The target is a toxin from Bacteroidota, or possibly one domain of it.

Target sequence: MPKYDFLISIKAKEDLQRIWEYTFENWSENQADDYYLSIVNKIEQICDHPFSGIDCDFIRAGYRKAWIKSHVIFYRLASNHTIEIIRILHQKQDVNPDLFL

Starting nanobody, numbered sequentially along the chain: QVQLVESGGGLVQPGGSLRLSCVASGFTSSYYSMNWFRQAPGKEREFVAGVAMLIDRTYYADSVKGRFTVSRDDAKNTVYLQMNSLKPEDTGVYYCKRERLSRSNNLWGQGTQVTVSS

Predicted starting complex, target first:
Amino acid sequence: MPKYDFLISIKAKEDLQRIWEYTFENWSENQADDYYLSIVNKIEQICDHPFSGIDCDFIRAGYRKAWIKSHVIFYRLASNHTIEIIRILHQKQDVNPDLFL
Amino acid sequence: QVQLVESGGGLVQPGGSLRLSCVASGFTSSYYSMNWFRQAPGKEREFVAGVAMLIDRTYYADSVKGRFTVSRDDAKNTVYLQMNSLKPEDTGVYYCKRERLSRSNNLWGQGTQVTVSS
Repeated sequence: MPKYDFLISIKAKEDLQRIWEYTFENWSENQADDYYLSIVNKIEQICDHPFSGIDCDFIRAGYRKAWIKSHVIFYRLASNHTIEIIRILHQKQDVNPDLFL
Repeated sequence: QVQLVESGGGLVQPGGSLRLSCVASGFTSSYYSMNWFRQAPGKEREFVAGVAMLIDRTYYADSVKGRFTVSRDDAKNTVYLQMNSLKPEDTGVYYCKRERLSRSNNLWGQGTQVTVSS
């Protein structure tokens, strides 16, 4: 089967950096690295199964979400067998369309 | 077709410096990290230093901290390893590796020889 590649948005990279920093400040460097790697592994799982996420059309047509630990990865399928990672937000964060502008 | 090409190796005296380059070509997607490994004769490849591309953080093996620096030039698709205060123990073939957690895609460069001797 063709594997999917991924692209990560600037805002999702900033989300990842913020998650790493928060985990480091509240726990440890090792736990921050481990949490980061778990998110990366989830992105790979999404690339393997692009339709496994839950449809989020209420935010924008074609958006999907998937959970990893305390966070939600918002993504869409782009053309050319590519996943675009849009945002990585805490599961308790109120979600509104402005977060995706 | 994705390729990694290392360059900048050579023969240098103890205390000297070298700058290695790893040029990536042919990729159009994101990836997680670019890491430097080295292999001395008769030993396994060992991690030296790397950068987590998604969060822009560098990390180093204890044996090279304070002496080696990783940097990147995204416009040239290049990652650098600046090696200062070189020791004979740093001798080996240096490889760059692009990391994607899809384990079937172990993309390595062909390596560049670094020799530190009098």

Every structure and binding outcome here was predicted, and none was measured.

The first candidate paired Y32H with R57Y. The nanobody's Tyr32, in CDR1, lay against the target's Phe6, Val40 and Glu44 and hydrogen-bonded to Glu44, while Arg57, in CDR2, rested on the target's Trp20. Predicted affinity was much lower. No reliable binding arrangement emerged, so neither edit could be singled out, and the starting design remained the current lead.

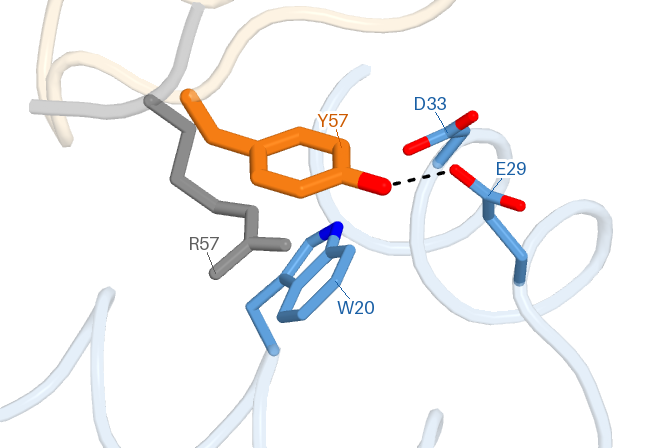
R57Y is shown near Trp20, Glu29 and Asp33, with the old side chain gray, the new one orange and target residues blue. In every panel, a dashed line is a polar contact in that particular model; the description keeps to bonds found in a majority of the models.

Next came S30Q with R57H. Ser30 in CDR1 touched the target's Phe6 and hydrogen-bonded to the backbone of Phe6 and Ile8, and Arg57 lay on Trp20. The result was a predicted loss, with an uncertain pose. Glutamine may have been too long to sit against that strand, or histidine a poor substitute for arginine.

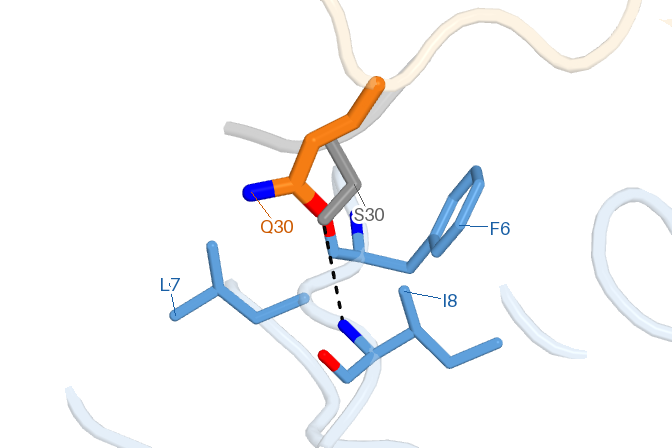
S30Q is shown beside the target's Phe6, Leu7 and Ile8.

T28Q and Y32E both altered CDR1, where Thr28 grazed the target's Leu7 and Tyr32 met Phe6, Val40 and Glu44. This pair was predicted to stabilize the complex greatly and became the current lead. Gln28 still only brushed Leu7, but Glu32 lay along the target helix at Tyr36, Leu37 and Val40, and the nanobody's Asp56 gained a hydrogen bond to Gln17. The loop may have settled better there, although the two edits were not separated.

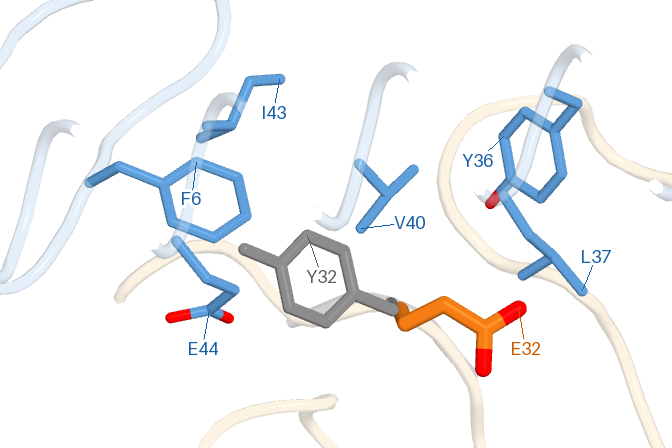
Y32E is shown with the target's Phe6, Tyr36, Leu37, Val40 and Glu44.

Another candidate combined I55H and L101I. Ile55 in CDR2 nestled among the target's Leu16, Gln17, Trp20 and Tyr36, and Leu101 in CDR3 touched Val40 and Asn41. A large predicted loss followed. His55 no longer reached Leu16, Ile101 lost Asn41, and the Asp56 hydrogen bond disappeared, despite new polar contacts elsewhere. A polar ring plausibly suited that largely hydrophobic pocket less well.

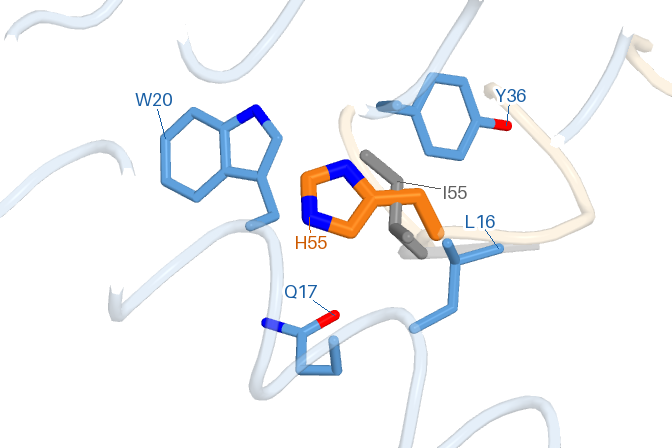
I55H is shown among the target's Leu16, Gln17, Trp20 and Tyr36.

R57Y was then tried alone. In the current lead, Arg57 rested on the target's Trp20 and formed a salt bridge with Glu29. Predicted affinity fell sharply, and the nanobody could not be placed reliably. Arginine can both lie across an aromatic ring and pair with an acid, so the missing charge probably mattered.

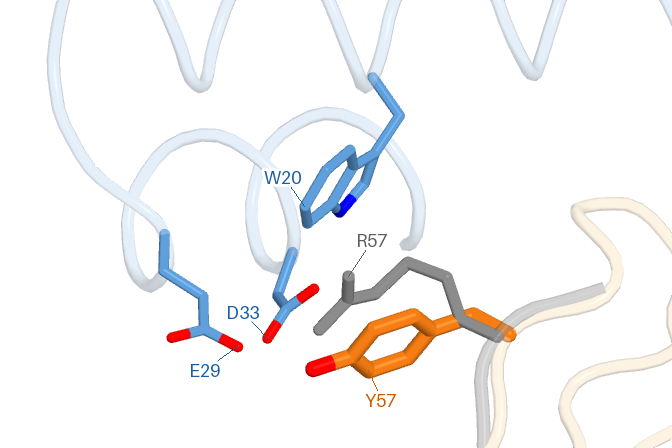
R57Y is overlaid on the earlier pose, near the target's Trp20, Glu29 and Asp33.

S102G removed a CDR3 side chain that only skimmed the target's Glu44. It brought a predicted gain and was carried forward. Gly102 made no consistent target contact, so the contacts did not explain the gain. Glycine may have let the loop bend more comfortably.

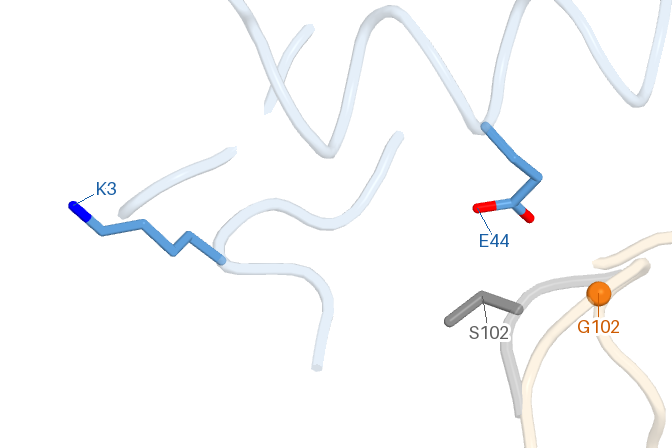
S102G is shown near the target's Lys3 and Glu44.

The next candidate carried E32Y and N105K. Glu32 hydrogen-bonded to the target's Tyr36 and touched Leu37 and Val40, whereas Asn105 in CDR3 had no regular partner. The pair was predicted to destabilize the complex severely, and no dependable pose was found. Losing the glutamate's contacts could have hurt in this setting, as could the added lysine.

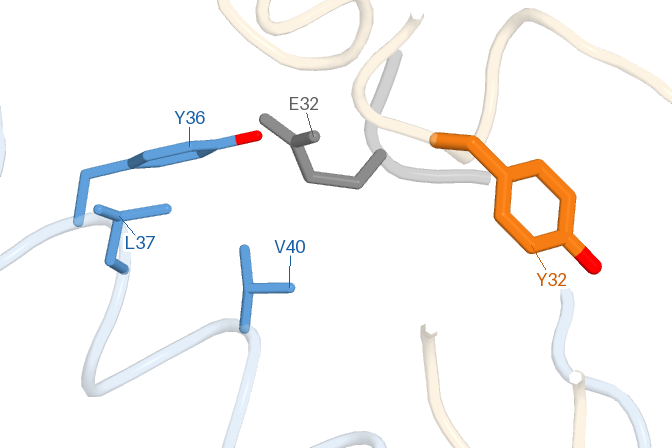
E32Y is shown beside the target's Tyr36, Leu37 and Val40.

M53Y changed a CDR2 methionine that just reached the target's Lys13. Predicted affinity was far lower, with the pose unresolved. So slight a contact hardly explained this, and the rigid ring perhaps did not fit the loops as they were then arranged.

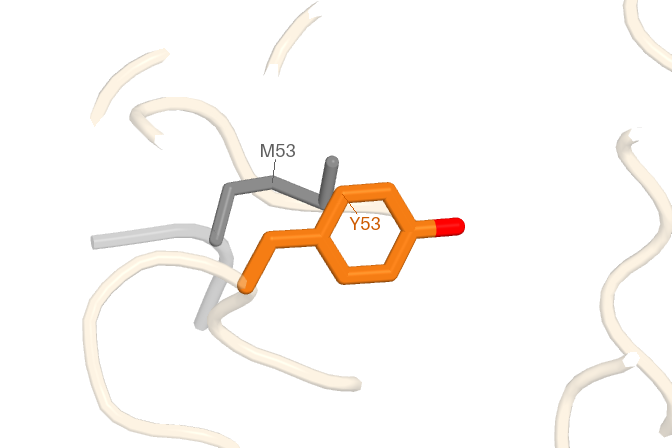
M53Y is shown with no target residue close enough to be drawn.

I55L came with L101N. Ile55 occupied the pocket of the target's Leu16, Gln17, Trp20 and Tyr36, and Leu101 covered Leu37, Val40 and Asn41. The predicted loss was large, and no trustworthy arrangement remained. Leucine branches differently from isoleucine, and asparagine is polar, so either might have spoiled a hydrophobic fit.

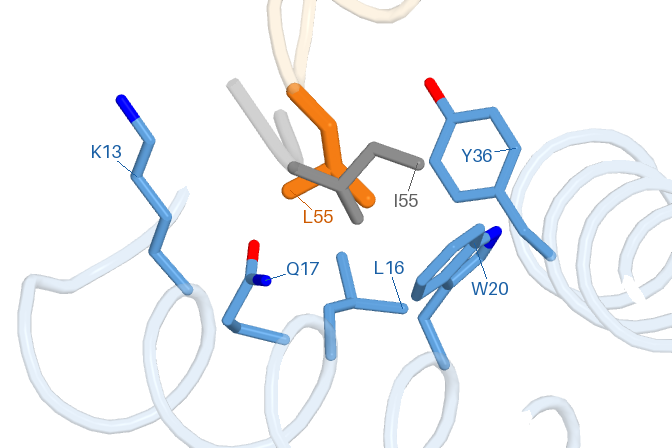
I55L is shown among the target's Lys13, Leu16, Gln17, Trp20 and Tyr36.

R100N replaced a CDR3 arginine that formed salt bridges with the target's Asp5 and Glu44 and hydrogen-bonded to the backbone of Tyr4. This edit was predicted to destabilize the complex strongly. Asn100 only grazed Glu44, although the nanobody's Arg103 picked up a bond to Tyr4. A short, neutral side chain presumably could not bridge the two acids.

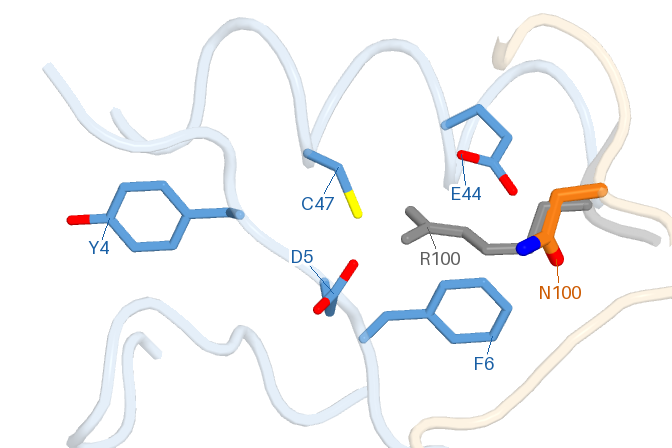
R100N is shown with the target's Tyr4, Asp5, Phe6 and Glu44.

F27I altered a CDR1 residue in faint contact with the target's Leu7. Predicted affinity was lower. Ile27 made no lasting contact, and Glu32 lost its hydrogen bond to Tyr36, while the nanobody's Tyr59 and Arg100 gained packing on Asp33 and Phe6, respectively. Phenylalanine may have helped mainly by supporting the loop's shape.

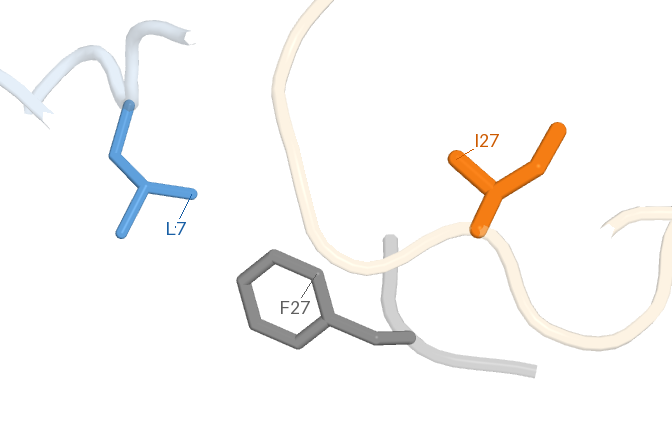
F27I is shown next to the target's Leu7.

E32A was paired with R103P. Glu32 met the target's Tyr36, Leu37 and Val40, and Arg103 in CDR3 formed salt bridges with Glu44 and Asp48 and a hydrogen bond to the backbone of Glu44. A heavy predicted loss resulted, without a credible pose. Both edits removed interacting side chains, and proline may also have distorted CDR3.

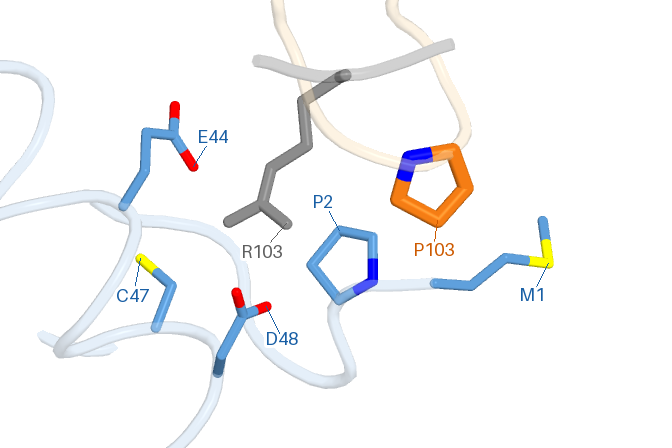
R103P is overlaid on the earlier pose, near the target's Glu44, Cys47 and Asp48.

F27Y and Y59F added one hydroxyl and removed another. Phe27 brushed the target's Leu7, and Tyr59 in CDR2 had no persistent target contact. Predicted affinity dropped steeply, and the placement became uncertain. The earlier contacts offered no explanation.

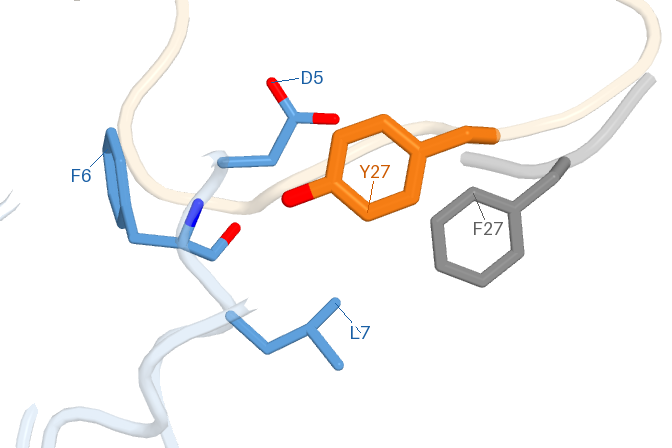
F27Y is overlaid on the earlier pose, beside the target's Asp5, Phe6 and Leu7.

S29E and L101F followed. Ser29 in CDR1 lay against the target's Asp5, and Leu101 against Leu37, Val40 and Asn41. Together they were predicted to destabilize the complex substantially. Glu29 sat near the like charge of Asp5, Phe101 kept only Asn41, and the nanobody lost the hydrogen bonds from Ser30 to the strand and from Glu32 to Tyr36. Repulsion, excess bulk or both could have been responsible.

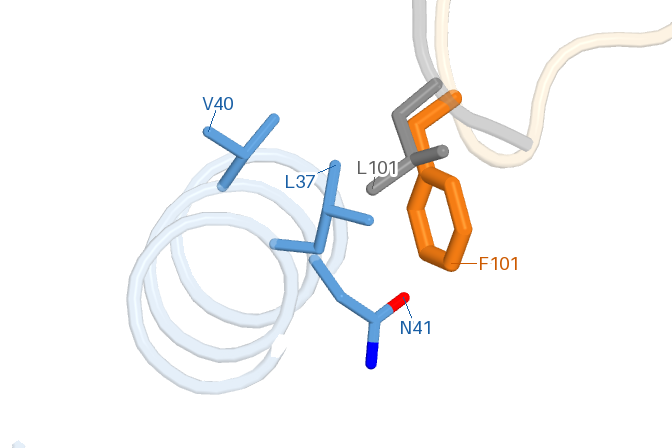
L101F is shown against the target's Leu37, Val40 and Asn41.

L101V shortened the same leucine, which spanned the target's Leu37, Val40 and Asn41. Predicted affinity was higher, making this candidate the current lead. Val101 kept Val40 and Asn41, and the nanobody's Tyr59 came to rest on Asp33. A compact hydrophobic residue may have let the nanobody seat better against the helix.

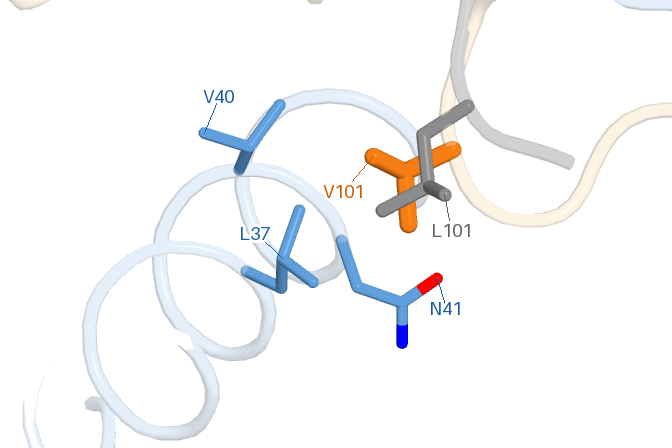
L101V is shown against the target's Leu37, Val40 and Asn41.

E32Y and M53Y were then combined. Glu32 hydrogen-bonded to the target's Tyr36 and packed along Tyr36, Leu37 and Val40, while Met53 skimmed Lys13. The outcome was a predicted gain, and both edits were kept. Tyr32 had no regular target contact, and the backbone of Tyr53 hydrogen-bonded to Tyr36. CDR1 also shifted: Ser29 lost Asp5 and Ser30 lost Phe6, while Tyr31 took up the target's Phe6, Leu7 and Ile8. Each edit had appeared earlier in a large predicted loss, so their value probably depended on each other or on Val101.

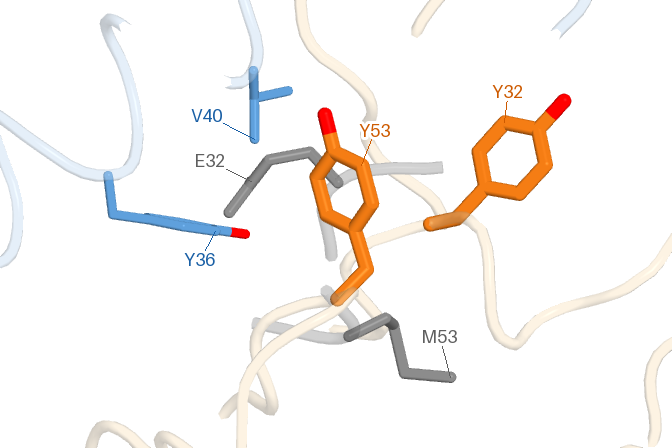
E32Y and M53Y are shown near the target's Tyr36 and Val40, with the old binder overlaid on the new pose.

Y31F was tried with Y53A. Tyr31 lay on the target's Phe6, Leu7 and Ile8 and hydrogen-bonded to the backbone of Ile8, and Tyr53 bonded to Tyr36 through its own backbone. Predicted affinity was essentially unchanged, and the current lead stayed. Phe31 kept the packing without the hydrogen bond, and Ala53 kept the backbone bond. This suggested that neither the hydroxyl at 31 nor the ring at 53 was essential in this arrangement.

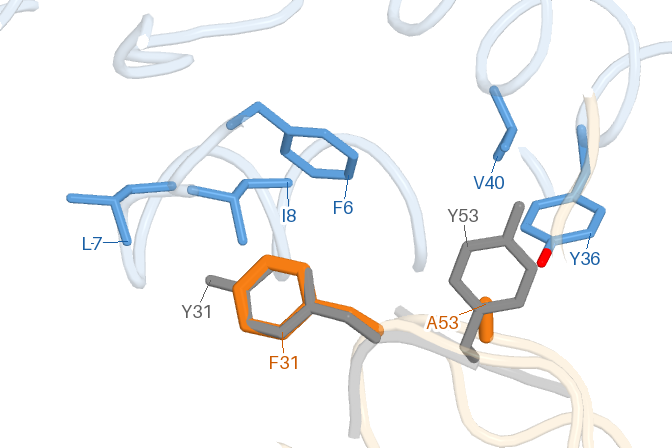
Y31F and Y53A are shown with the target's Phe6, Leu7, Ile8, Tyr36 and Val40.

The best design overall carried T28Q, M53Y, L101V and S102G, with position 32 back at tyrosine. Its interface was modelled with confidence, and its predicted affinity was far higher than at the start.

Final sequence: QVQLVESGGGLVQPGGSLRLSCVASGFQSSYYSMNWFRQAPGKEREFVAGVAYLIDRTYYADSVKGRFTVSRDDAKNTVYLQMNSLKPEDTGVYYCKRERVGRSNNLWGQGTQVTVSS

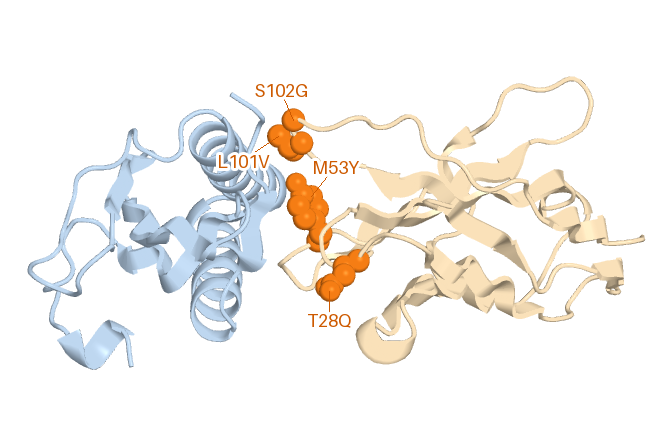
The final complex is shown with the target pale blue, the nanobody pale orange and the side chains that differ from the start as orange spheres.

Against this target, the predictions favored a hydrophobic core flanked by arginines. The core had an aromatic residue at nanobody position 31 on the target's Phe6 to Ile8 strand, Leu54 against Phe6, Ile8 and Leu16, Ile55 among Leu16, Trp20 and Tyr36, and a small valine at 101 on Val40 and Asn41, followed by glycine. On one flank, Arg57 covered the target's Trp20 and paired with Glu29 and Asp33. On the other, Arg100 and Arg103 paired with Asp5 and Glu44.

The predictions argued against removing the charge at 57 or 100, or replacing Phe27. Less certainly, because those edits came in pairs, they disfavored changing Ile55 or Arg103, putting an acid beside the target's Asp5, and using a bulky or polar residue at 101. Positions 32 and 53 appeared to depend on their surroundings and were best judged together.